Designing a minibinder for an exosome protein from Candidatus Woesearchaeota

Target sequence: MRDVHSVTIRVFAKPEEDASKILEGLKALIPFDLEEEKVKIEVDRALGFNERVIQVFTVRLKKASHTNAFLKFLKEKLGRKQCELLYAQKESRFDEDEFAFFIRALKPAWIEKRNLVLTDSGNCYHIRLQLAAYPRKKEVAMERVKKLFKFDNSRS

Starting binder: QTKRVRRAFRELLKAMRNGASREEVVRLFREFKRAARKYTRAFRKMFLRAQVLLEEYFGDDDYRELV

The predicted pose of the binder on its target:
Amino acid sequence: MRDVHSVTIRVFAKPEEDASKILEGLKALIPFDLEEEKVKIEVDRALGFNERVIQVFTVRLKKASHTNAFLKFLKEKLGRKQCELLYAQKESRFDEDEFAFFIRALKPAWIEKRNLVLTDSGNCYHIRLQLAAYPRKKEVAMERVKKLFKFDNSRS
Amino acid sequence: QTKRVRRAFRELLKAMRNGASREEVVRLFREFKRAARKYTRAFRKMFLRAQVLLEEYFGDDDYRELV
């Protein structure tokens, strides 16, 4: 049984930033070859304030093997303490309308050092987990979050 | 309806341009997102722009609950 239906990773590149490094960071968040697995990187442009052109890179993972590989990689890179923090913050990260769970990874730390650091700011890689809750109830969704991020002390 | 989605976006944009409080901008973004929920494909570009504007508006401020 799946914990998530899909994963969306999105990142913005401001005109003054190095979009190539940001894009390489996005690829590095995915623990498999995107081209080989036929997963496209969506490239969009959106206007910010003062007509600044912002690039938007999006990866969507929908296949079970892809979402499973990503979640395993994510938990490994976060480590136990950051996974426990996500679990402690589960209520504020959960969107009841979409049944989605939101995670933000600090952009500079990942780009420069491949260090996956949780942040609450917008200078981040946006990670959206579409939770697989059947029936579609908050309690079921929270059990998925528990399975994903709550560590079993006996398996450290 | 498309008119409600466009109105919600315009109210959000107006609030940000007028320097509305963090709480008001968050509320208006949630209303926009809720209005566009069943029409996300049709309003994909508008949604992306809303996210970009929010990231610029808050900068490094915490807004964990928004996206």

All structures and binding effects described here come from computation, not from experiment.

1. What do M16I, K33L and K45Y do to the starting binder? M16 (helix 1) rests on target F49, K33 (helix 2) forms a salt bridge with target D95, and K45 (helix 3) grazes target D44. Result: predicted binding is greatly reduced, so the start remains the current lead. I16 keeps F49, Y45 brushes target R45, and L33 loses the bridge. These modest changes hardly explain the drop.

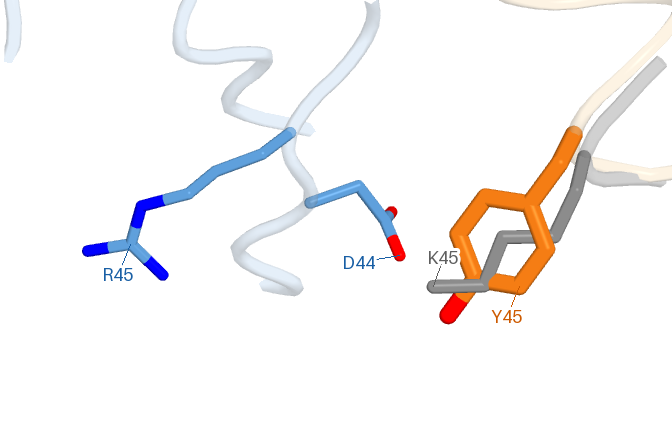
K45Y near target D44 and R45, with the old side chain gray, the new one orange and target residues blue. In every panel, a dashed line is a polar contact in that particular model; the text goes by what most predictions agree on, which may be fewer bonds.

2. How do R34L, L48Q and D60Q fare? R34 (helix 2) pairs with target D97, L48 (helix 3) lies against target R10 and D44, and loop residue D60 skims target S121 and N123. Result: the mutant is expected to reduce affinity and is dropped. Q48 shifts to target V56, and Q60 changes little. Positions 34 and 44 both lose salt bridges, a plausible cost.

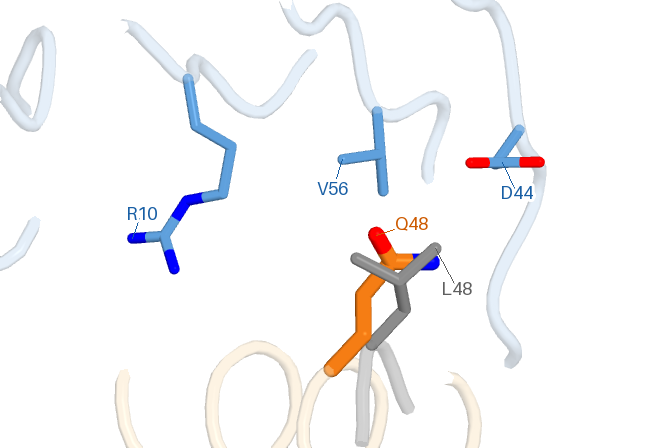
L48Q with target R10, D44 and V56.

3. What about R34I, E55Q and E56D? Besides R34's bridge, this involves two helix 3 glutamates. E55 touches target F12 and G122 and hydrogen-bonds to H126. E56 lies on target G48 and F49, bonds to F49's backbone and pairs with R52. Result: predicted binding is reduced, and the current lead stays. Q55 bonds to G122's backbone instead, while the shorter D56 keeps its polar links but leaves G48. This loss, or I34's inability to bridge, may matter.

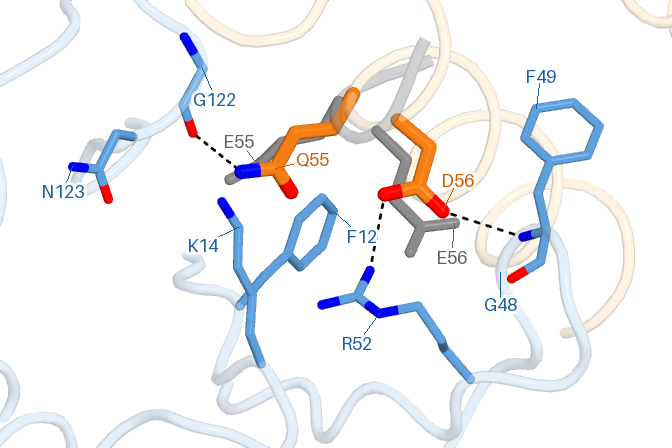
E55Q and E56D near target F12, G48, F49, R52 and G122.

4. Do L13V, R37N and L48K help? L13 (helix 1) has no lasting target contact, R37 (helix 2) leans on target D97, and L48 meets target R10 and D44. Result: they are expected to reduce affinity sharply and are discarded. N37 only grazes target E98. K48 pairs with target D44, apparently displacing binder R44, which ends up near target R60, where like charges may repel.

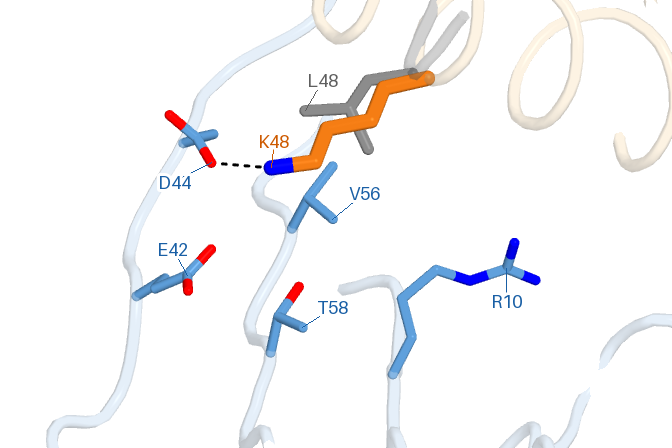
L48K with target R10, D44 and V56.

5. What follows from R41E, F47S and R64D? In helix 3, R41 has no stable partner and F47 brushes target R10. Loop residue R64 hydrogen-bonds to target Q89 and S92 and pairs with D120, but crowds the positive R93. Result: predicted binding is improved, and this mutant becomes the current lead. E41 and S47 make no lasting contact, and D64 skims target R104. Binder E65's backbone now bonds to R104, and L66 settles on target R93 and D95. Removing the repulsion may let the tail seat better.

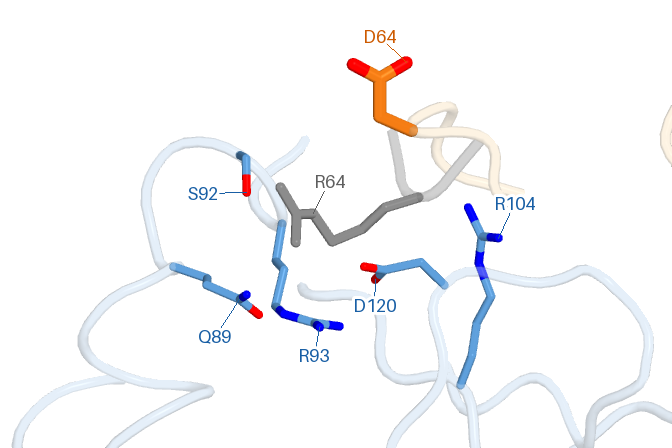
R64D with target Q89, S92, R93, R104 and D120.

6. Can helix 3 take L48I, E56L and Y57F? L48 contacts target R10 and D44, E56 links target F49 and R52, and Y57 rests on F49. Result: predicted binding is greatly reduced, so none is kept. No reliable bound arrangement emerges. Leucine cannot make E56's hydrogen bond or salt bridge, which is one possible cause.

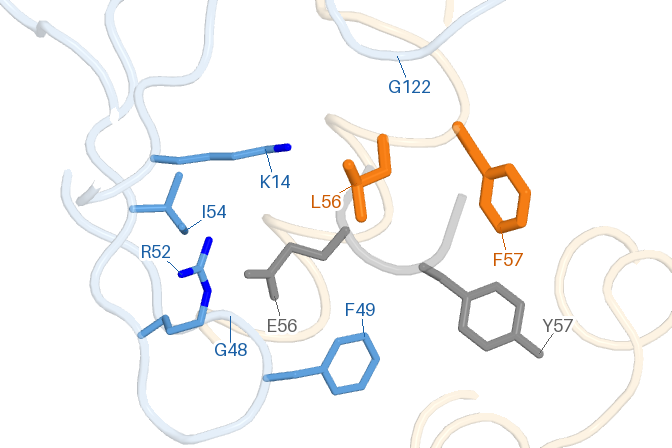
E56L and Y57F, overlaid on the earlier design's pose, near target G48, F49 and R52.

7. How do K33M, E56R and D64I compare? In the current lead, K33 grazes target F102, D64 grazes target R104, and E56 pairs with target R52. Result: this mutant is expected to reduce affinity substantially and is set aside. Its placement is uncertain, though arginine at 56 would presumably repel R52.

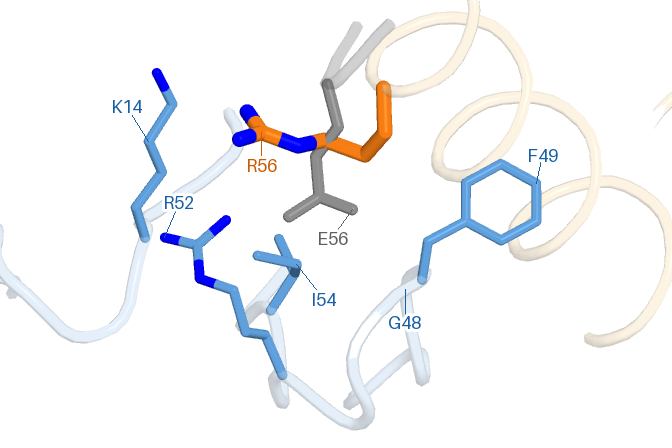
E56R near target F49 and R52.

8. What happens with Q51L, L53I and Y57W in helix 3? Q51 hydrogen-bonds to target R10 and touches F12, L53 covers target G48 and F49, and Y57 adjoins F49. Result: predicted binding is much reduced, leaving the current lead in place. I53 and W57 keep their partners, but L51 barely reaches its own. The missing R10 bond may contribute, as may binder Y63's lost backbone bond to target D120.

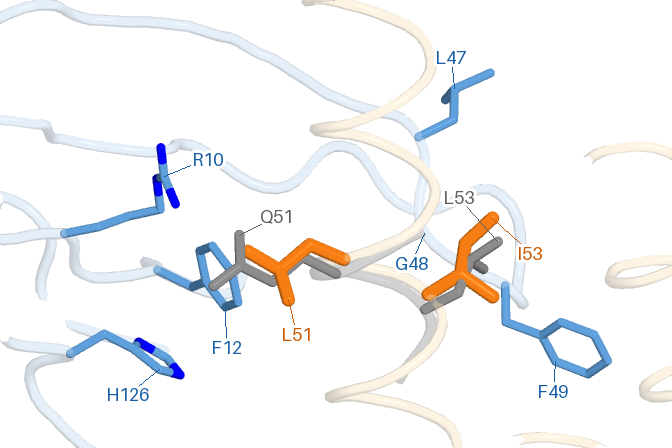
L53I and Q51L with target R10, F12, G48 and F49.

9. Is there room for L48F, D64F and L66F? L48 sits on target R10 and D44. In the tail, D64 skims target R104, and L66 nestles against target R93, D95 and F102. Result: the mutations are expected to reduce affinity greatly and are dropped. The complex cannot be modelled reliably. The rings may be too bulky for the leucine sites.

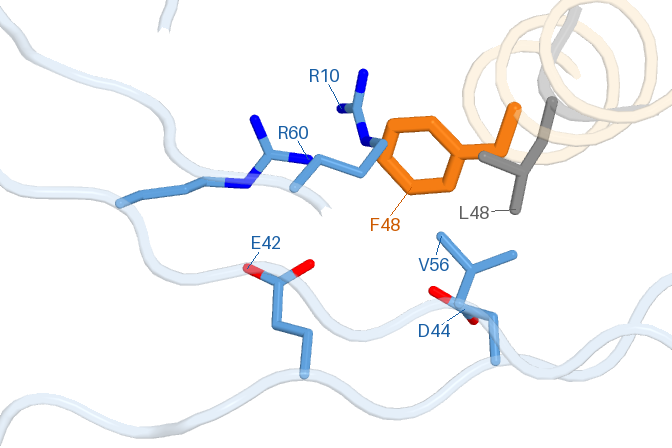
L48F near target R10, D44 and V56.

10. What do E55Y, E56L and D62P bring? E55 touches target F12 and G122, E56 links target F49 and R52, and loop residue D62 sits against the similarly charged target D120. Result: predicted binding is sharply reduced, and the current lead stands. With no dependable structure, the cause is unclear, but E56's polar links are again removed.

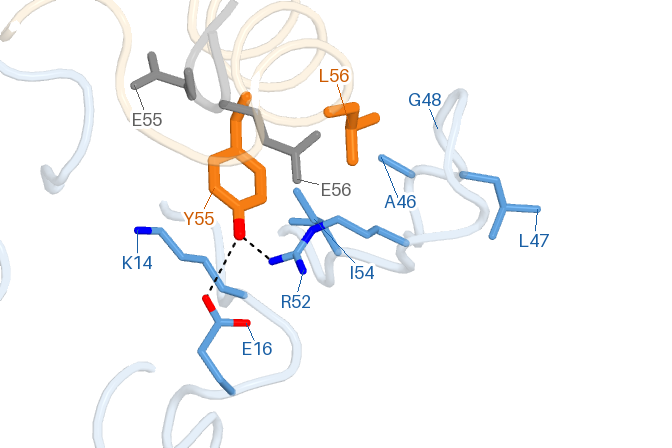
E55Y and E56L near target G48, R52 and I54.

11. How does helix 3 respond to L48D, V52Y and E56V? V52 fits among target F12, A46 and I54, between L48 on target D44 and E56 on target F49 and R52. Result: a large reduction in affinity is expected, so nothing carries forward. The binding position is unresolved. D48 could repel D44, tyrosine could overfill valine's niche, and V56 cannot form a salt bridge.

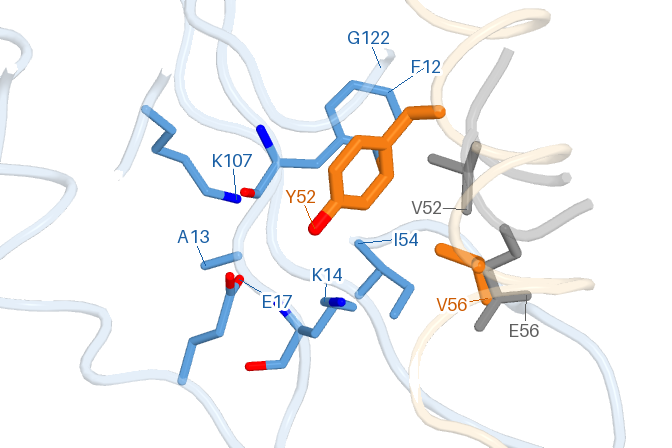
V52Y and E56V near target F12 and I54.

12. What comes of Q1G, L48I and E65F? The N-terminal Q1 has no lasting contact, L48 meets target R10 and D44, and loop residue E65 bonds to target R104 through its backbone. Result: the mutant is expected to enhance affinity and becomes the current lead. I48 contacts target D44 and V56, F65 lies against target S92, R93, R104 and D120, and binder D64 takes over the backbone bond. The ring probably helps by burying surface against the arginines, although its effect is not isolated.

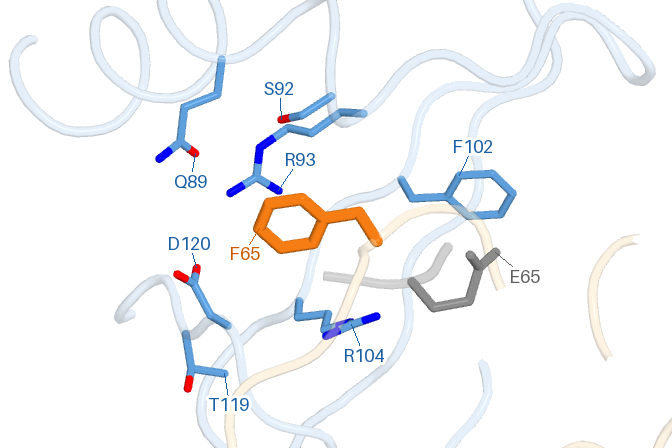
E65F with target S92, R93, R104 and D120.

13. What about E56L, D62P and Y63R? E56 links target F49 and R52, and D62 adjoins target D120. Loop residue Y63 rests on target R104 and G122, and its backbone bonds to R104 and D120. Result: predicted binding is greatly reduced, and the mutant is discarded. L56 and P62 make only glancing contact. R63 pairs with D120 but approaches target R93 and R104, and this repulsion may help pull binder F65 off target S92 and R93.

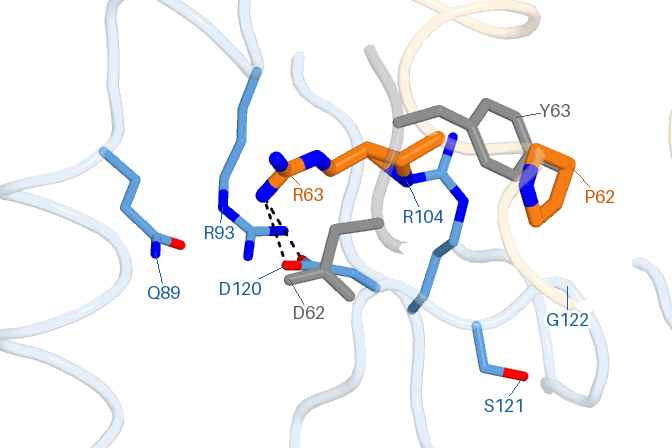
Y63R and D62P near target R93, R104 and D120, with the old binder overlaid on the new pose.

14. How do K45L, E55Y and D62P perform? K45 brushes target D44, E55 hydrogen-bonds to target H126 beside F12 and G122, and D62 adjoins target D120. Result: they are expected to reduce affinity and are not kept. Y55 contacts target F12, K14 and I54, giving up H126. P62 removes a like-charge pairing, but binder Y63 loses its backbone bond to D120. These lost bonds may outweigh the gains.

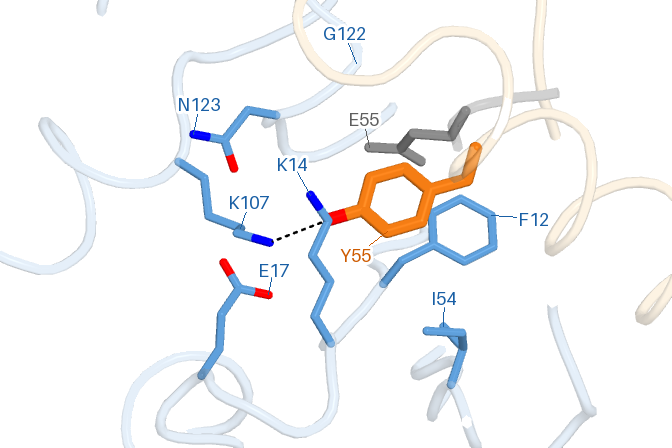
E55Y with target F12, K14, I54 and G122.

15. What is the effect of R34Y, R44N and E56T? R34, R44 (helix 3) and E56 form salt bridges with target D97, D44 and R52, respectively. Result: predicted binding is strongly reduced, so the current lead stays. No trustworthy complex is obtained, plausibly because all three charge pairs disappear together.

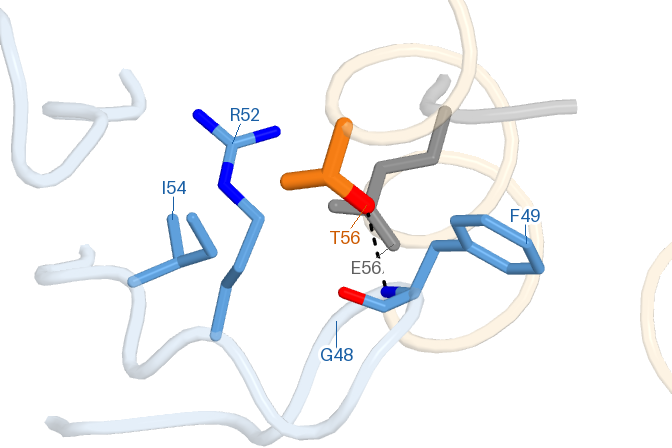
E56T near target G48, F49 and R52.

16. Do I48L, E56M and Y63M suit this surface? I48 touches target D44 and V56, E56 links target F49 and R52, and Y63's ring lies on target R104 and G122. Result: the mutant is expected to reduce affinity greatly and is dropped. The binder shifts, though L48 keeps the same partners. M56 fits against the target without polar links, and M63 keeps only the backbone bonds, suggesting that the carboxylate, the ring or both matter.

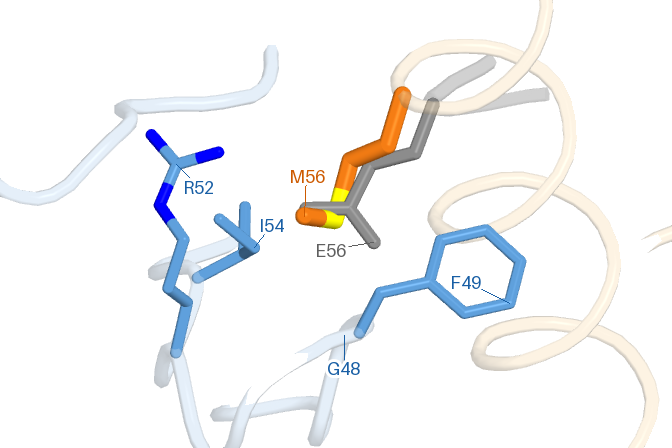
E56M with target G48, F49, R52 and I54.

17. What do E55Q, Y63W and F65E change? E55 bonds to target H126, Y63 rests on target R104 and G122, and F65 covers target S92, R93, R104 and D120. Result: predicted binding is greatly reduced, and the current lead is retained. Q55 bonds to G122's backbone, and W63 extends to target S121 and H126. E65 holds no lasting contact, so losing phenylalanine's packing is a likely contributor.

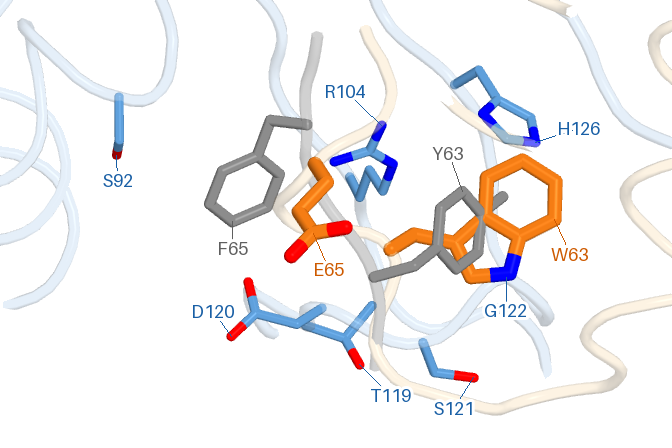
Y63W and F65E with target S92, R104, D120, G122 and H126.

The best design is mutant 12, carrying Q1G, R41E, F47S, L48I, R64D and E65F. Its interface is modelled confidently, and its predicted binding is greatly improved over the start.

Final binder: GTKRVRRAFRELLKAMRNGASREEVVRLFREFKRAARKYTEAFRKMSIRAQVLLEEYFGDDDYDFLV

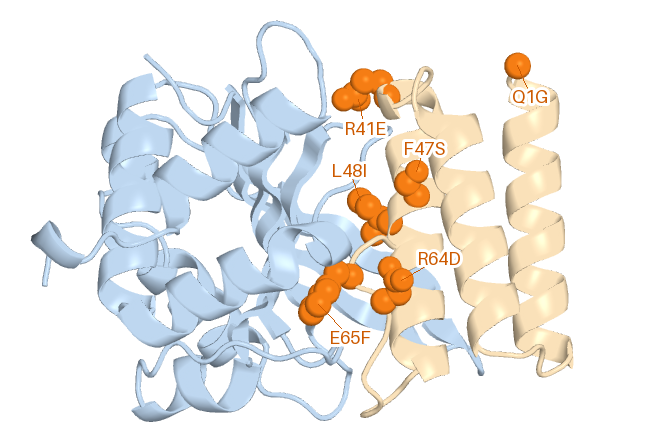
The whole final complex, with the target pale blue, the binder pale orange and the changed side chains as orange spheres.

Because mutations came in groups, individual preferences remain inferences. In helix 3, the predictions favor compact hydrophobic side chains: I48 against target D44 and V56, V52 among F12, A46 and I54, and L53 on G48 and F49. They favor polar partners alongside, with Q51 for target R10, E55 for H126, and E56 for R52 and the F49 backbone. Every mutant replacing E56 has reduced predicted binding, least severely the one with aspartate.

In the tail, the predictions favor aromatic Y63 and F65 around target R104, backbone bonds to R104 and D120, and L66 against target R93 to D95 and F102. Binder R30, K33, R34 and R44 supply positive charge for target D95, E98, D97 and D44. The predictions argue against removing these salt bridges, putting arginine near target R52, R93 or R104, or adding bulky rings at binder positions 48, 52 and 66.